Q: The target is cytokinin riboside 5'-monophosphate phosphoribohydrolase: MNICVFLSAADLDERYTGPARDFARLLGKAGHTLVWGGSDTGLMKVVADGVEEAGGRLVGVSVDFLAHKARPGVDEMVVAKDLAERKALLLAKSDAIVVMVGGTGTLDEATEILELKKHGKHSKPVVVLNTAGFYDGLKDQFRRMEEEGFLPVPLAGLALFADDAPTALAHLEENIASR

The starting minibinder is: PEYEKVNFPKFSPSDLETLISLAKALGMDDRIVDLFKALKRDPNVELSSEDKEALIDAIDRIMPYLF

A model of the two together, with the target as the first chain:
Amino acid sequence: MNICVFLSAADLDERYTGPARDFARLLGKAGHTLVWGGSDTGLMKVVADGVEEAGGRLVGVSVDFLAHKARPGVDEMVVAKDLAERKALLLAKSDAIVVMVGGTGTLDEATEILELKKHGKHSKPVVVLNTAGFYDGLKDQFRRMEEEGFLPVPLAGLALFADDAPTALAHLEENIASR
Amino acid sequence: PEYEKVNFPKFSPSDLETLISLAKALGMDDRIVDLFKALKRDPNVELSSEDKEALIDAIDRIMPYLF
């Protein structure tokens, strides 16, 4: 399946790069395709390296002004005209979504895909890989939204917060198998 | 070397607004901000090789904050 990963482009320490690499290796070993921002830097490079080393395929979605950062030798690279188109193509090319650590741009991507899922625009499985508890606060906020009646569907029907890579990948595989 | 042969990228006006805003927030030189603004006013503005390199370097410095 095509697994889209939303993530930081920053250089990070092993607390964050280790678990990201572990997920990337499991994804590649299972014969899946990575769909990601296409850049050969920071956490994006760590994940692409892990997938490629494990024999997985790489589909990048970049933007023209970042083309000089694009990873060479990928199976497919799509260059969007702007950041808005890049985000839309990432979703359109994927069967499942994983959210890794990142800034507010990563959260923008994540909350948009959850809103679209809530509105029935897609049924793709979504996992938040909660590396080192990075997303504990977001998990607590989403749980409170559910408890206070702001969600028309159960939170569990929108996303899973997974603490480790095997749990994350297993959830995606179990929830995509009915295609 | 091979990078220097690559055409200078094209930008959308919306992305230029993002780049200008982040360049200011990161305290980049006014020259960088003014070059992005010039591109927004006229996508075909003529830039020196030095100015093109400065903009590419600025994009690299902005990139960690795009996502």
């Amino acid at each position: 399946m095509n697994i889209c990963v939303f993530l930081s482009a920053a250089d990070l320490d092993e607390r964050y790069t280790g678990p990201a690499r572990d997920f990337a290796r499991l994804l590649g070993k299972a014969g899946h395709t990575l769909v990601w921002g296409g850049s050969d830097t920071g956490l994006m490079k760590v994940v692409a390296d892990g997938v490629e080393e494990a024999g997985g395929r790489l589909v990048g979605v970049s933007v023209d002004f970042l083309a000089h950062k694009a990873r060479p030798g990928v199976d497919e690279m799509v260059v969007a005209k702007d950041l808005a188109e890049r985000k839309a193509l990432l979703l359109a090319k994927s069967d499942a979504i994983v959210v890794m650590v990142g800034g507010t741009g990563t959260l923008d991507e994540a909350t948009e895909i959850l809103e679209l899922k809530k509105h029935g625009k897609h049924s793709k499985p979504v996992v938040v890989l909660n590396t080192a508890g990075f997303y504990d606060g977001l998990k607590d906020q989403f749980r409170r939204m559910e408890e206070e009646g702001f969600l028309p569907v159960p939170l569990a029907g929108l996303a899973l917060f997974a603490d480790d890579a095997p749990t994350a990948l297993a959830h995606l595989e179990e929830n995509i198998a009915s295609r | 070397p091979e990078y220097e042969k690559v055409n200078f990228p094209k930008f959308s006006p919306s992305d230029l607004e993002t780049l200008i805003s982040l360049a200011k927030a990161l305290g980049m030189d006014d020259r960088i901000v003014d070059l992005f603004k010039a591109l927004k006013r006229d996508p075909n503005v003529e830039l020196s090789s030095e100015d093109k390199e400065a903009l590419i370097d600025a994009i690299d410095r902005i990139m960690p904050y795009l996502f």

A: All structures and binding outcomes here are predictions from modelled complexes, not measurements.

Q: Round 1 is D15L+M63Q+F67H. Binder Asp15 hydrogen-bonds to target Leu83's backbone, Met63 touches target Ala9, Thr41, Leu66 and Lys69, and Phe67 nestles against target Met44, Leu66, Leu83 and Arg86. True or false: these edits favor binding.

A: False; predicted binding falls sharply. No reliable complex emerges, perhaps because a hydrogen bond and two hydrophobic side chains go together. The start remains the working design.

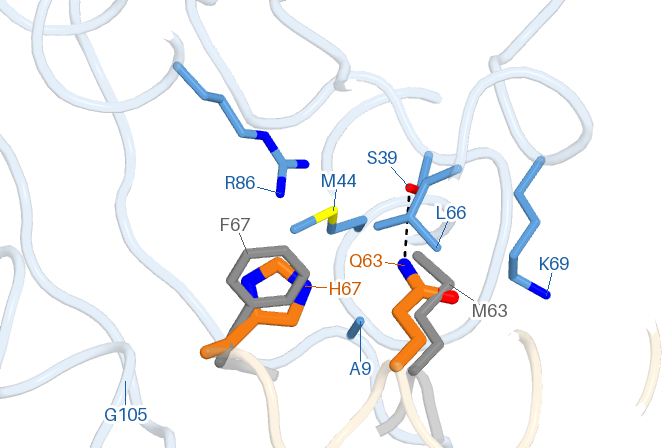
F67H and M63Q near target Met44, Leu66 and Arg86, with old side chains gray, new ones orange and target residues blue. Only one of the repeated predictions is pictured each time, with dashes for its possible hydrogen bonds; the text goes by what most predictions agree on, which may be fewer bonds.

Q: Round 2 is K10L+L19A+P64F. Binder Lys10 grazes target Asp64 and Phe65, Leu19 meets target Phe65, and Pro64 meets target Ala10. How does the bound state respond?

A: It is greatly destabilised in the model, with no dependable placement. Alanine may leave a gap beside target Phe65, or phenylalanine may crowd target Ala10. The edits are dropped.

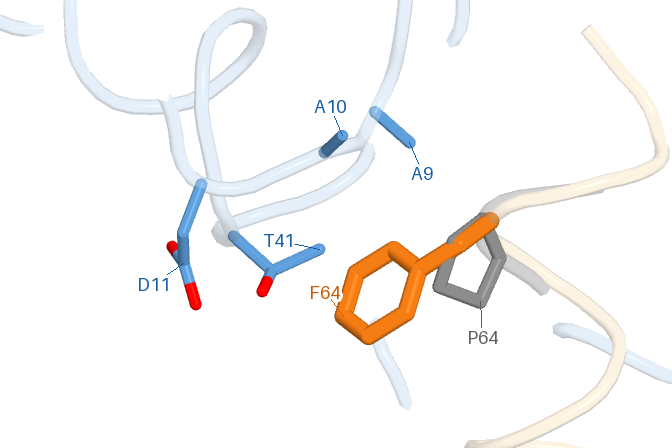
P64F near target Ala9, Ala10 and Thr41.

Q: Round 3 is S12H+D15Y+F67S. Binder Ser12 brushes target Lys81 and Asp82, while Asp15 and Phe67 both touch target Leu83. Should binding be kept, gained or lost?

A: A large loss is predicted, and the binder's position is uncertain. Serine probably cannot fill Phe67's space, though tyrosine replacing Asp15 could also be responsible. Nothing carries forward.

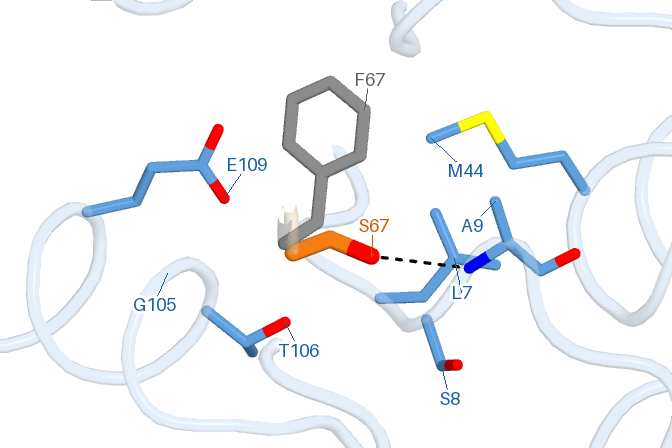
F67S near target Met44, Gly105 and Thr106.

Q: Round 4 is S12A+E17R+M63F. Binder Ser12 skims target Asp82, Glu17 has no steady partner, and Met63 lies against target Ala9, Thr41, Leu66 and Lys69. True or false: binding is favored.

A: True, by prediction, and all three enter the working design. Ala12 settles against target Asp82, Arg17 stays clear, and Phe63 trades target Thr41 for Ser39 and Met44. The ring may fill this partly hydrophobic patch better, but no edit is isolated.

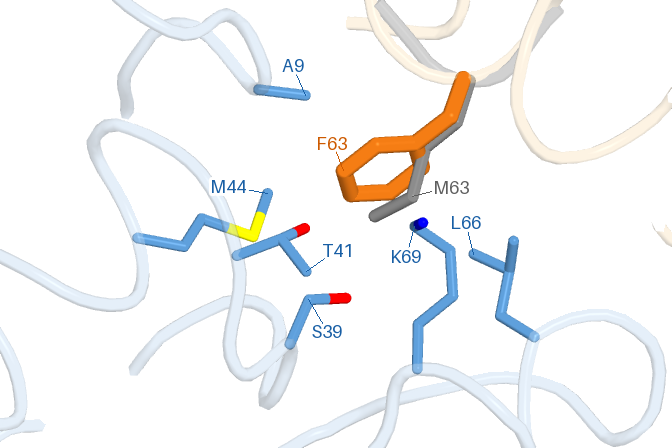
M63F among target Ala9, Ser39, Met44, Leu66 and Lys69.

Q: Round 5 is I56L+I59L+L66I. Binder Ile56 touches target His68, Ile59 touches target Phe65 and His68, and binder Leu66 touches target Phe65 and Leu66. What happens to the bound state?

A: It is predicted to be destabilised, so the edits are dropped. Binder Ile66 adds target Leu83, but Leu56 leaves target His68, and binder Asp60 loses its hydrogen bond to that histidine. Changed branching may loosen the fit there.

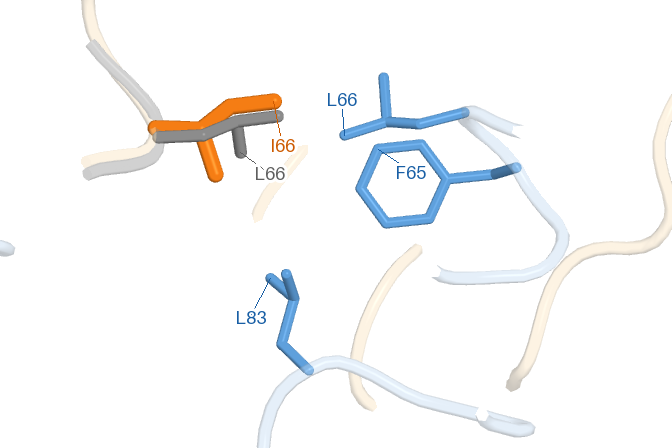
L66I beside target Phe65, Leu66 and Leu83.

Q: Round 6 is I56D+I59L+L66E, at the same binder positions facing target Phe65, Leu66 and His68. Is binding expected to hold, rise or fall?

A: To fall steeply. Asp56 hydrogen-bonds to target His68 and forms a salt bridge with target Lys69, but binder Leu59 and Asp60 lose their links to the histidine. Glu66 abandons its hydrophobic partners, which probably suit a charge poorly. The working design stands.

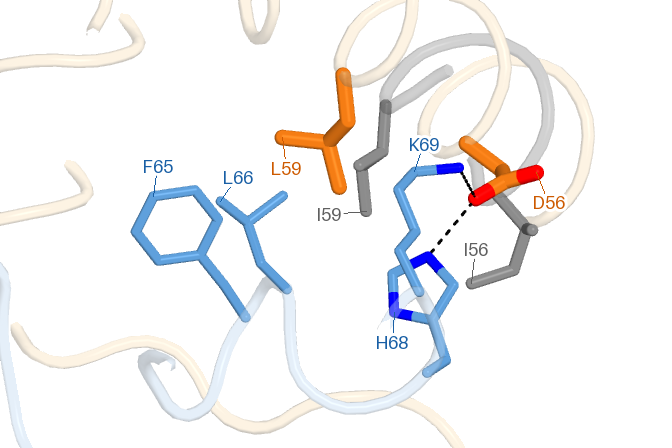
I59L and I56D near target Phe65, His68 and Lys69.

Q: Round 7 is I56L+P64A+F67L. Binder Ile56 meets target His68, Pro64 meets target Ala10, and Phe67's backbone hydrogen-bonds to target Gly105 and Thr106. True or false: these edits help.

A: False; predicted binding is far weaker, and they are discarded. Leu56 and Ala64 keep their partners, but Leu67 retains only target Met44 and Arg86. The ring may be what positions the binder's terminal backbone for hydrogen bonding.

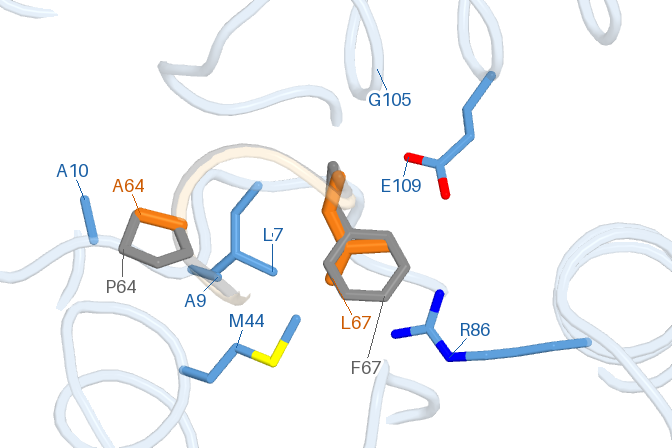
F67L and P64A near target Ala10, Met44 and Arg86.

Q: Round 8 is A12L+I56L+I59V. Binder Ala12 rests on target Asp82, and both isoleucines flank target His68. How is the bound state affected?

A: The model destabilises it heavily, so nothing is kept. Leu12 reaches target Lys81 as well, Val59 keeps its partners, and Leu56 only grazes the histidine. Bulk at 12 or looser packing at 56 may contribute, but the contacts hardly explain so large a drop.

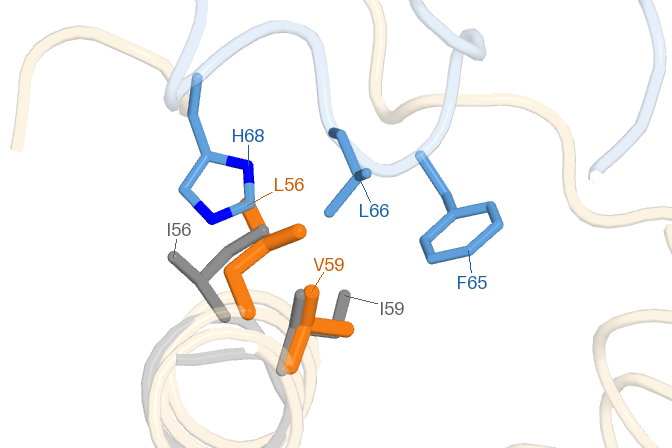
I59V and I56L near target Phe65 and His68.

Q: Round 9 is K10N+F11Y+I56Q. Binder Lys10 makes a backbone hydrogen bond with target Asp64, Phe11 touches target Phe65, and Ile56 touches target His68. Keep, gain or lose?

A: Binding is predicted to stay about the same, and the edits are not adopted. All three contacts survive. A backbone bond need not depend on lysine, tyrosine keeps the ring, and position 56 apparently accepts a polar side chain.

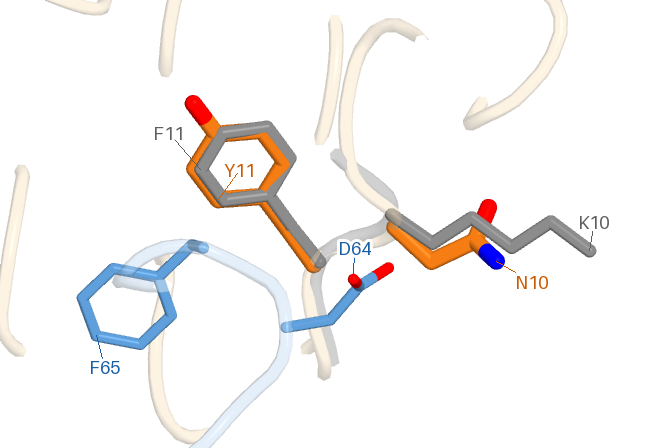
K10N and F11Y beside target Asp64 and Phe65.

Q: Round 10 is F11Y+D15E+I59L. Binder Phe11, Asp15 and Ile59 surround target Phe65, with Asp15 also touching target Asp82 and Leu83. True or false: binding benefits.

A: False; a large decline is computed, and the edits are dropped. The new residues keep their partners, and only binder Ala12's contact with target Asp82 disappears. Since F11Y was tolerated before, glutamate's extra length or leucine's shape is the likelier cause.

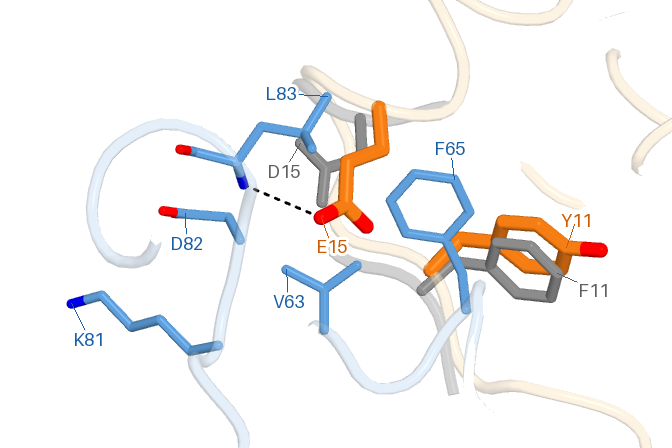
D15E and F11Y near target Phe65, Asp82 and Leu83.

Q: Round 11 is D15F+F63L+F67A. Binder Asp15 bonds to target Leu83's backbone, while Phe63 and Phe67 share target Met44 and Leu66. What is the effect on the bound state?

A: Severe predicted destabilisation, with no trustworthy binding position. Losing both rings and a hydrogen-bond acceptor plausibly removes too much support. The working design is unchanged.

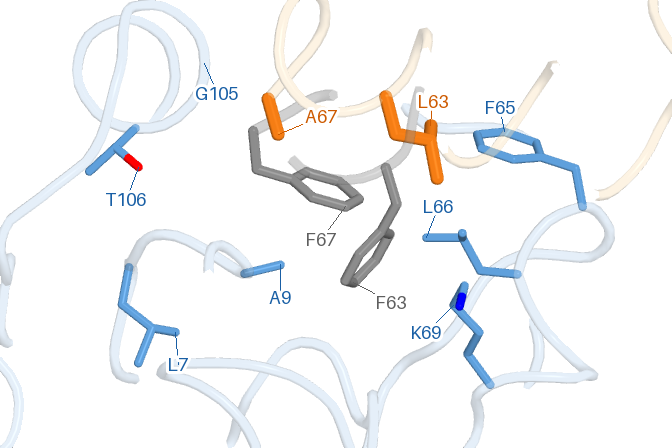
F67A and F63L near target Ala9, Leu66 and Thr106.

Q: Round 12 is K40L+E46P+I59V. Binder Lys40 and Glu46 have no steady target contact, and Ile59 touches target Phe65 and His68. Does the variant keep, gain or lose binding?

A: It is expected to keep it, roughly, and is not adopted. Leu40 and Pro46 stay off the interface. Val59 holds both partners, probably because it preserves isoleucine's branching near the backbone.

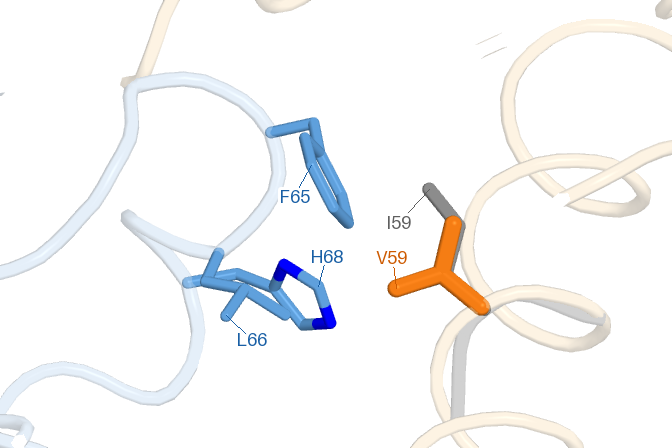
I59V beside target Phe65 and His68.

Q: Round 13 is S14M+D15N+I56L. Binder Ser14 brushes target Asp82, Asp15 bonds to target Leu83's backbone, and Ile56 meets target His68. True or false: these edits strengthen binding.

A: False; modelled binding weakens greatly, so they are discarded. Met14 makes no steady contact and Leu56 keeps its partner. Asn15 leaves target Leu83 and bonds to target Asp64 and Lys81's backbone instead. Its amide can donate hydrogen bonds, which may pull the binder out of register.

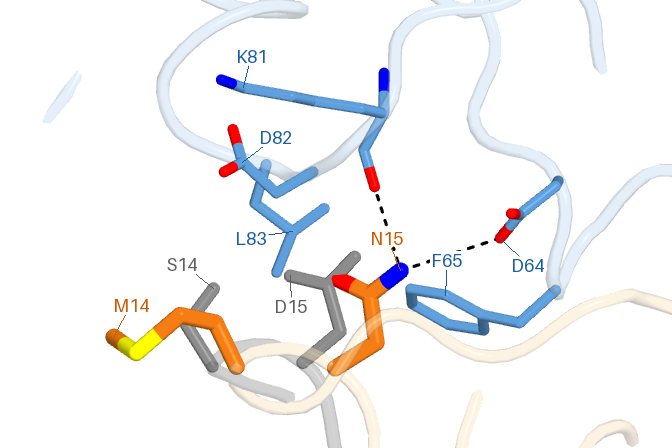
D15N and S14M near target Asp64, Lys81 and Leu83.

Q: Round 14 is P9T+I56A+D60W. Binder Pro9 lies on target Asp64 and Phe65, Ile56 and Asp60 engage target His68, and Asp60 also pairs with target Lys69. How does the bound state fare?

A: It is strongly destabilised in prediction, and no convincing complex forms. Tryptophan cannot replace the salt bridge, and losing proline may loosen the binder's loop. None is retained.

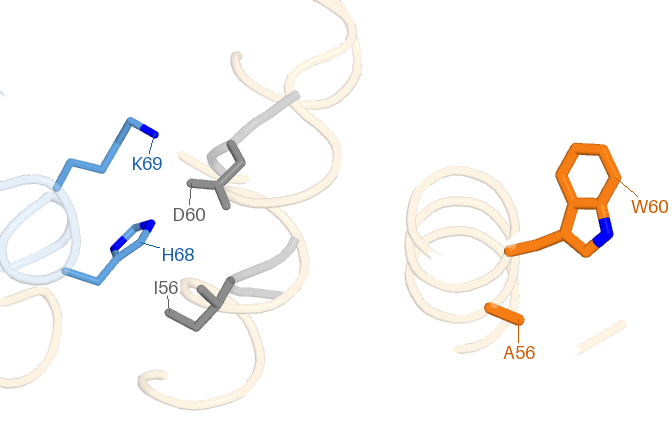
D60W and I56A, overlaid on the earlier design's pose, near target His68 and Lys69.

Q: Round 15 is P9A+D15L+F63L. Binder Pro9 and Asp15 border target Phe65, and Phe63 spans target Ala9, Ser39, Met44, Leu66 and Lys69. Is binding kept, gained or lost?

A: Much is predicted to be lost, so the edits are dropped. Binder Ala9 disengages, Leu15 keeps only target Phe65, and Leu63 keeps only target Ala9 and Leu66. Thinner packing and the missing bond to target Leu83 probably combine.

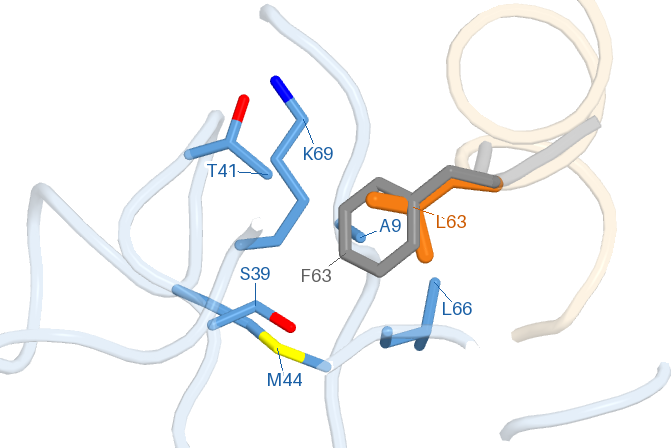
F63L near target Ala9, Met44 and Leu66.

Q: Round 16 is S14N+F63E+L66V. Binder Ser14 skims target Asp82, Phe63 covers the patch around target Ser39 and Lys69, and binder Leu66 meets target Phe65 and Leu66. True or false: binding is favored.

A: False; predicted binding is about unchanged, and the working design stays. Asn14 has no steady partner, and Val66 shifts to target Leu83. Glu63 hydrogen-bonds to target Ser39 and Thr41 and forms a salt bridge with target Lys69, perhaps compensating for the lost ring.

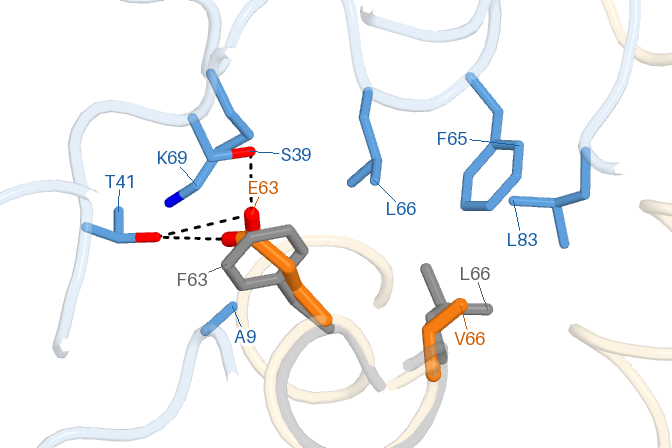
F63E and L66V near target Ser39, Thr41, Lys69 and Leu83.

Q: Round 17 is I56L+I59F+F67I. The binder's Ile56 and Ile59 touch target His68, and Phe67 sits between target Met44 and Arg86. What becomes of the bound state?

A: It is computed to be far less stable, with no credible docking. Isoleucine may fit Phe67's space poorly, and a ring at 59 may crowd the histidine. Nothing carries forward.

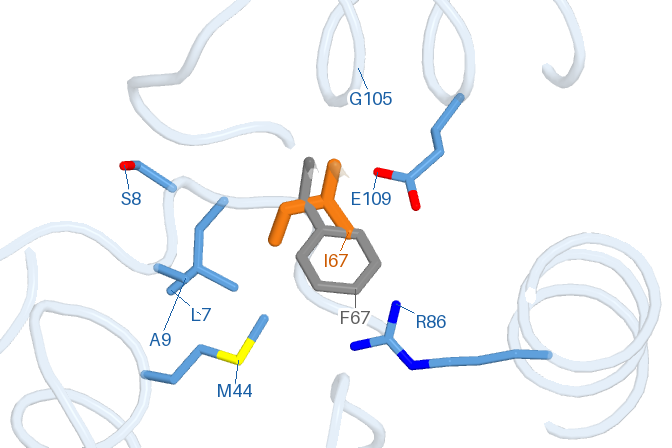
F67I near target Met44, Arg86 and Gly105.

Q: Round 18 is S21G+E50D+I59V. Binder Ser21 and Glu50 lack steady target contacts, and Ile59 touches target Phe65 and His68. Is binding expected to hold, rise or fall?

A: To rise, and all three join the working design. Gly21 and Asp50 remain off the interface, Val59 keeps its partners, and binder Leu66 gains target Leu83. Slight repacking is possible, but I59V also appeared in neutral and much weaker variants, so the cause is unclear.

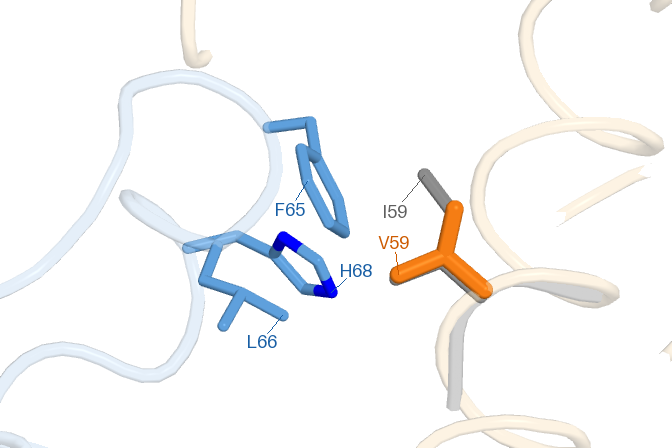
I59V against target Phe65 and His68.

Q: Which design comes out best?

A: Round 18's, which carries S12A+E17R+S21G+E50D+I59V+M63F and is predicted to bind better than the start: PEYEKVNFPKFAPSDLRTLIGLAKALGMDDRIVDLFKALKRDPNVELSSDDKEALIDAVDRIFPYLF

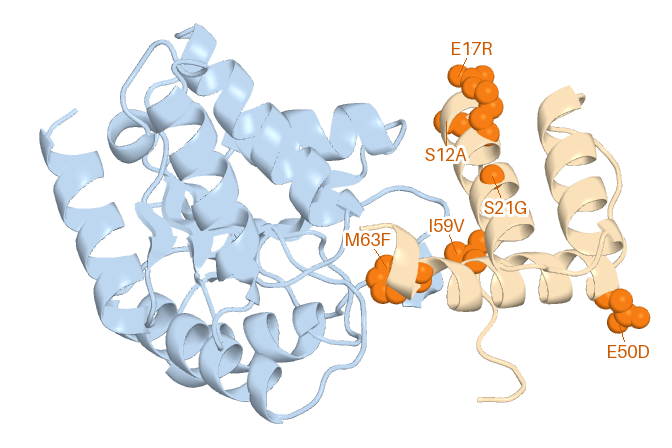
The final complex, with the target pale blue, the binder pale orange and side chains that differ from the start as orange spheres.

Q: What does this target want from a binder?

A: The predictions favor a hydrophobic collar around target Phe65, formed by binder Pro9, an aromatic residue at 11, Leu19, valine or isoleucine at 59, and a nonpolar residue at 66. They favor binder Phe67 against target Met44 and Arg86, with its backbone bonded to target Gly105 and Thr106. Binder Asp15 should reach target Leu83's backbone, and Asp60 should pair with target His68 and Lys69. Position 63 suits phenylalanine, with glutamate a possible polar alternative, and position 12 suits alanine.

Every variant replacing Asp15 or Phe67 is predicted to bind far worse, even with similar side chains. Leucine at binder position 56 or 59 and a charge at 66 also appear only in weaker designs. Because edits always come in groups, these preferences remain inferences.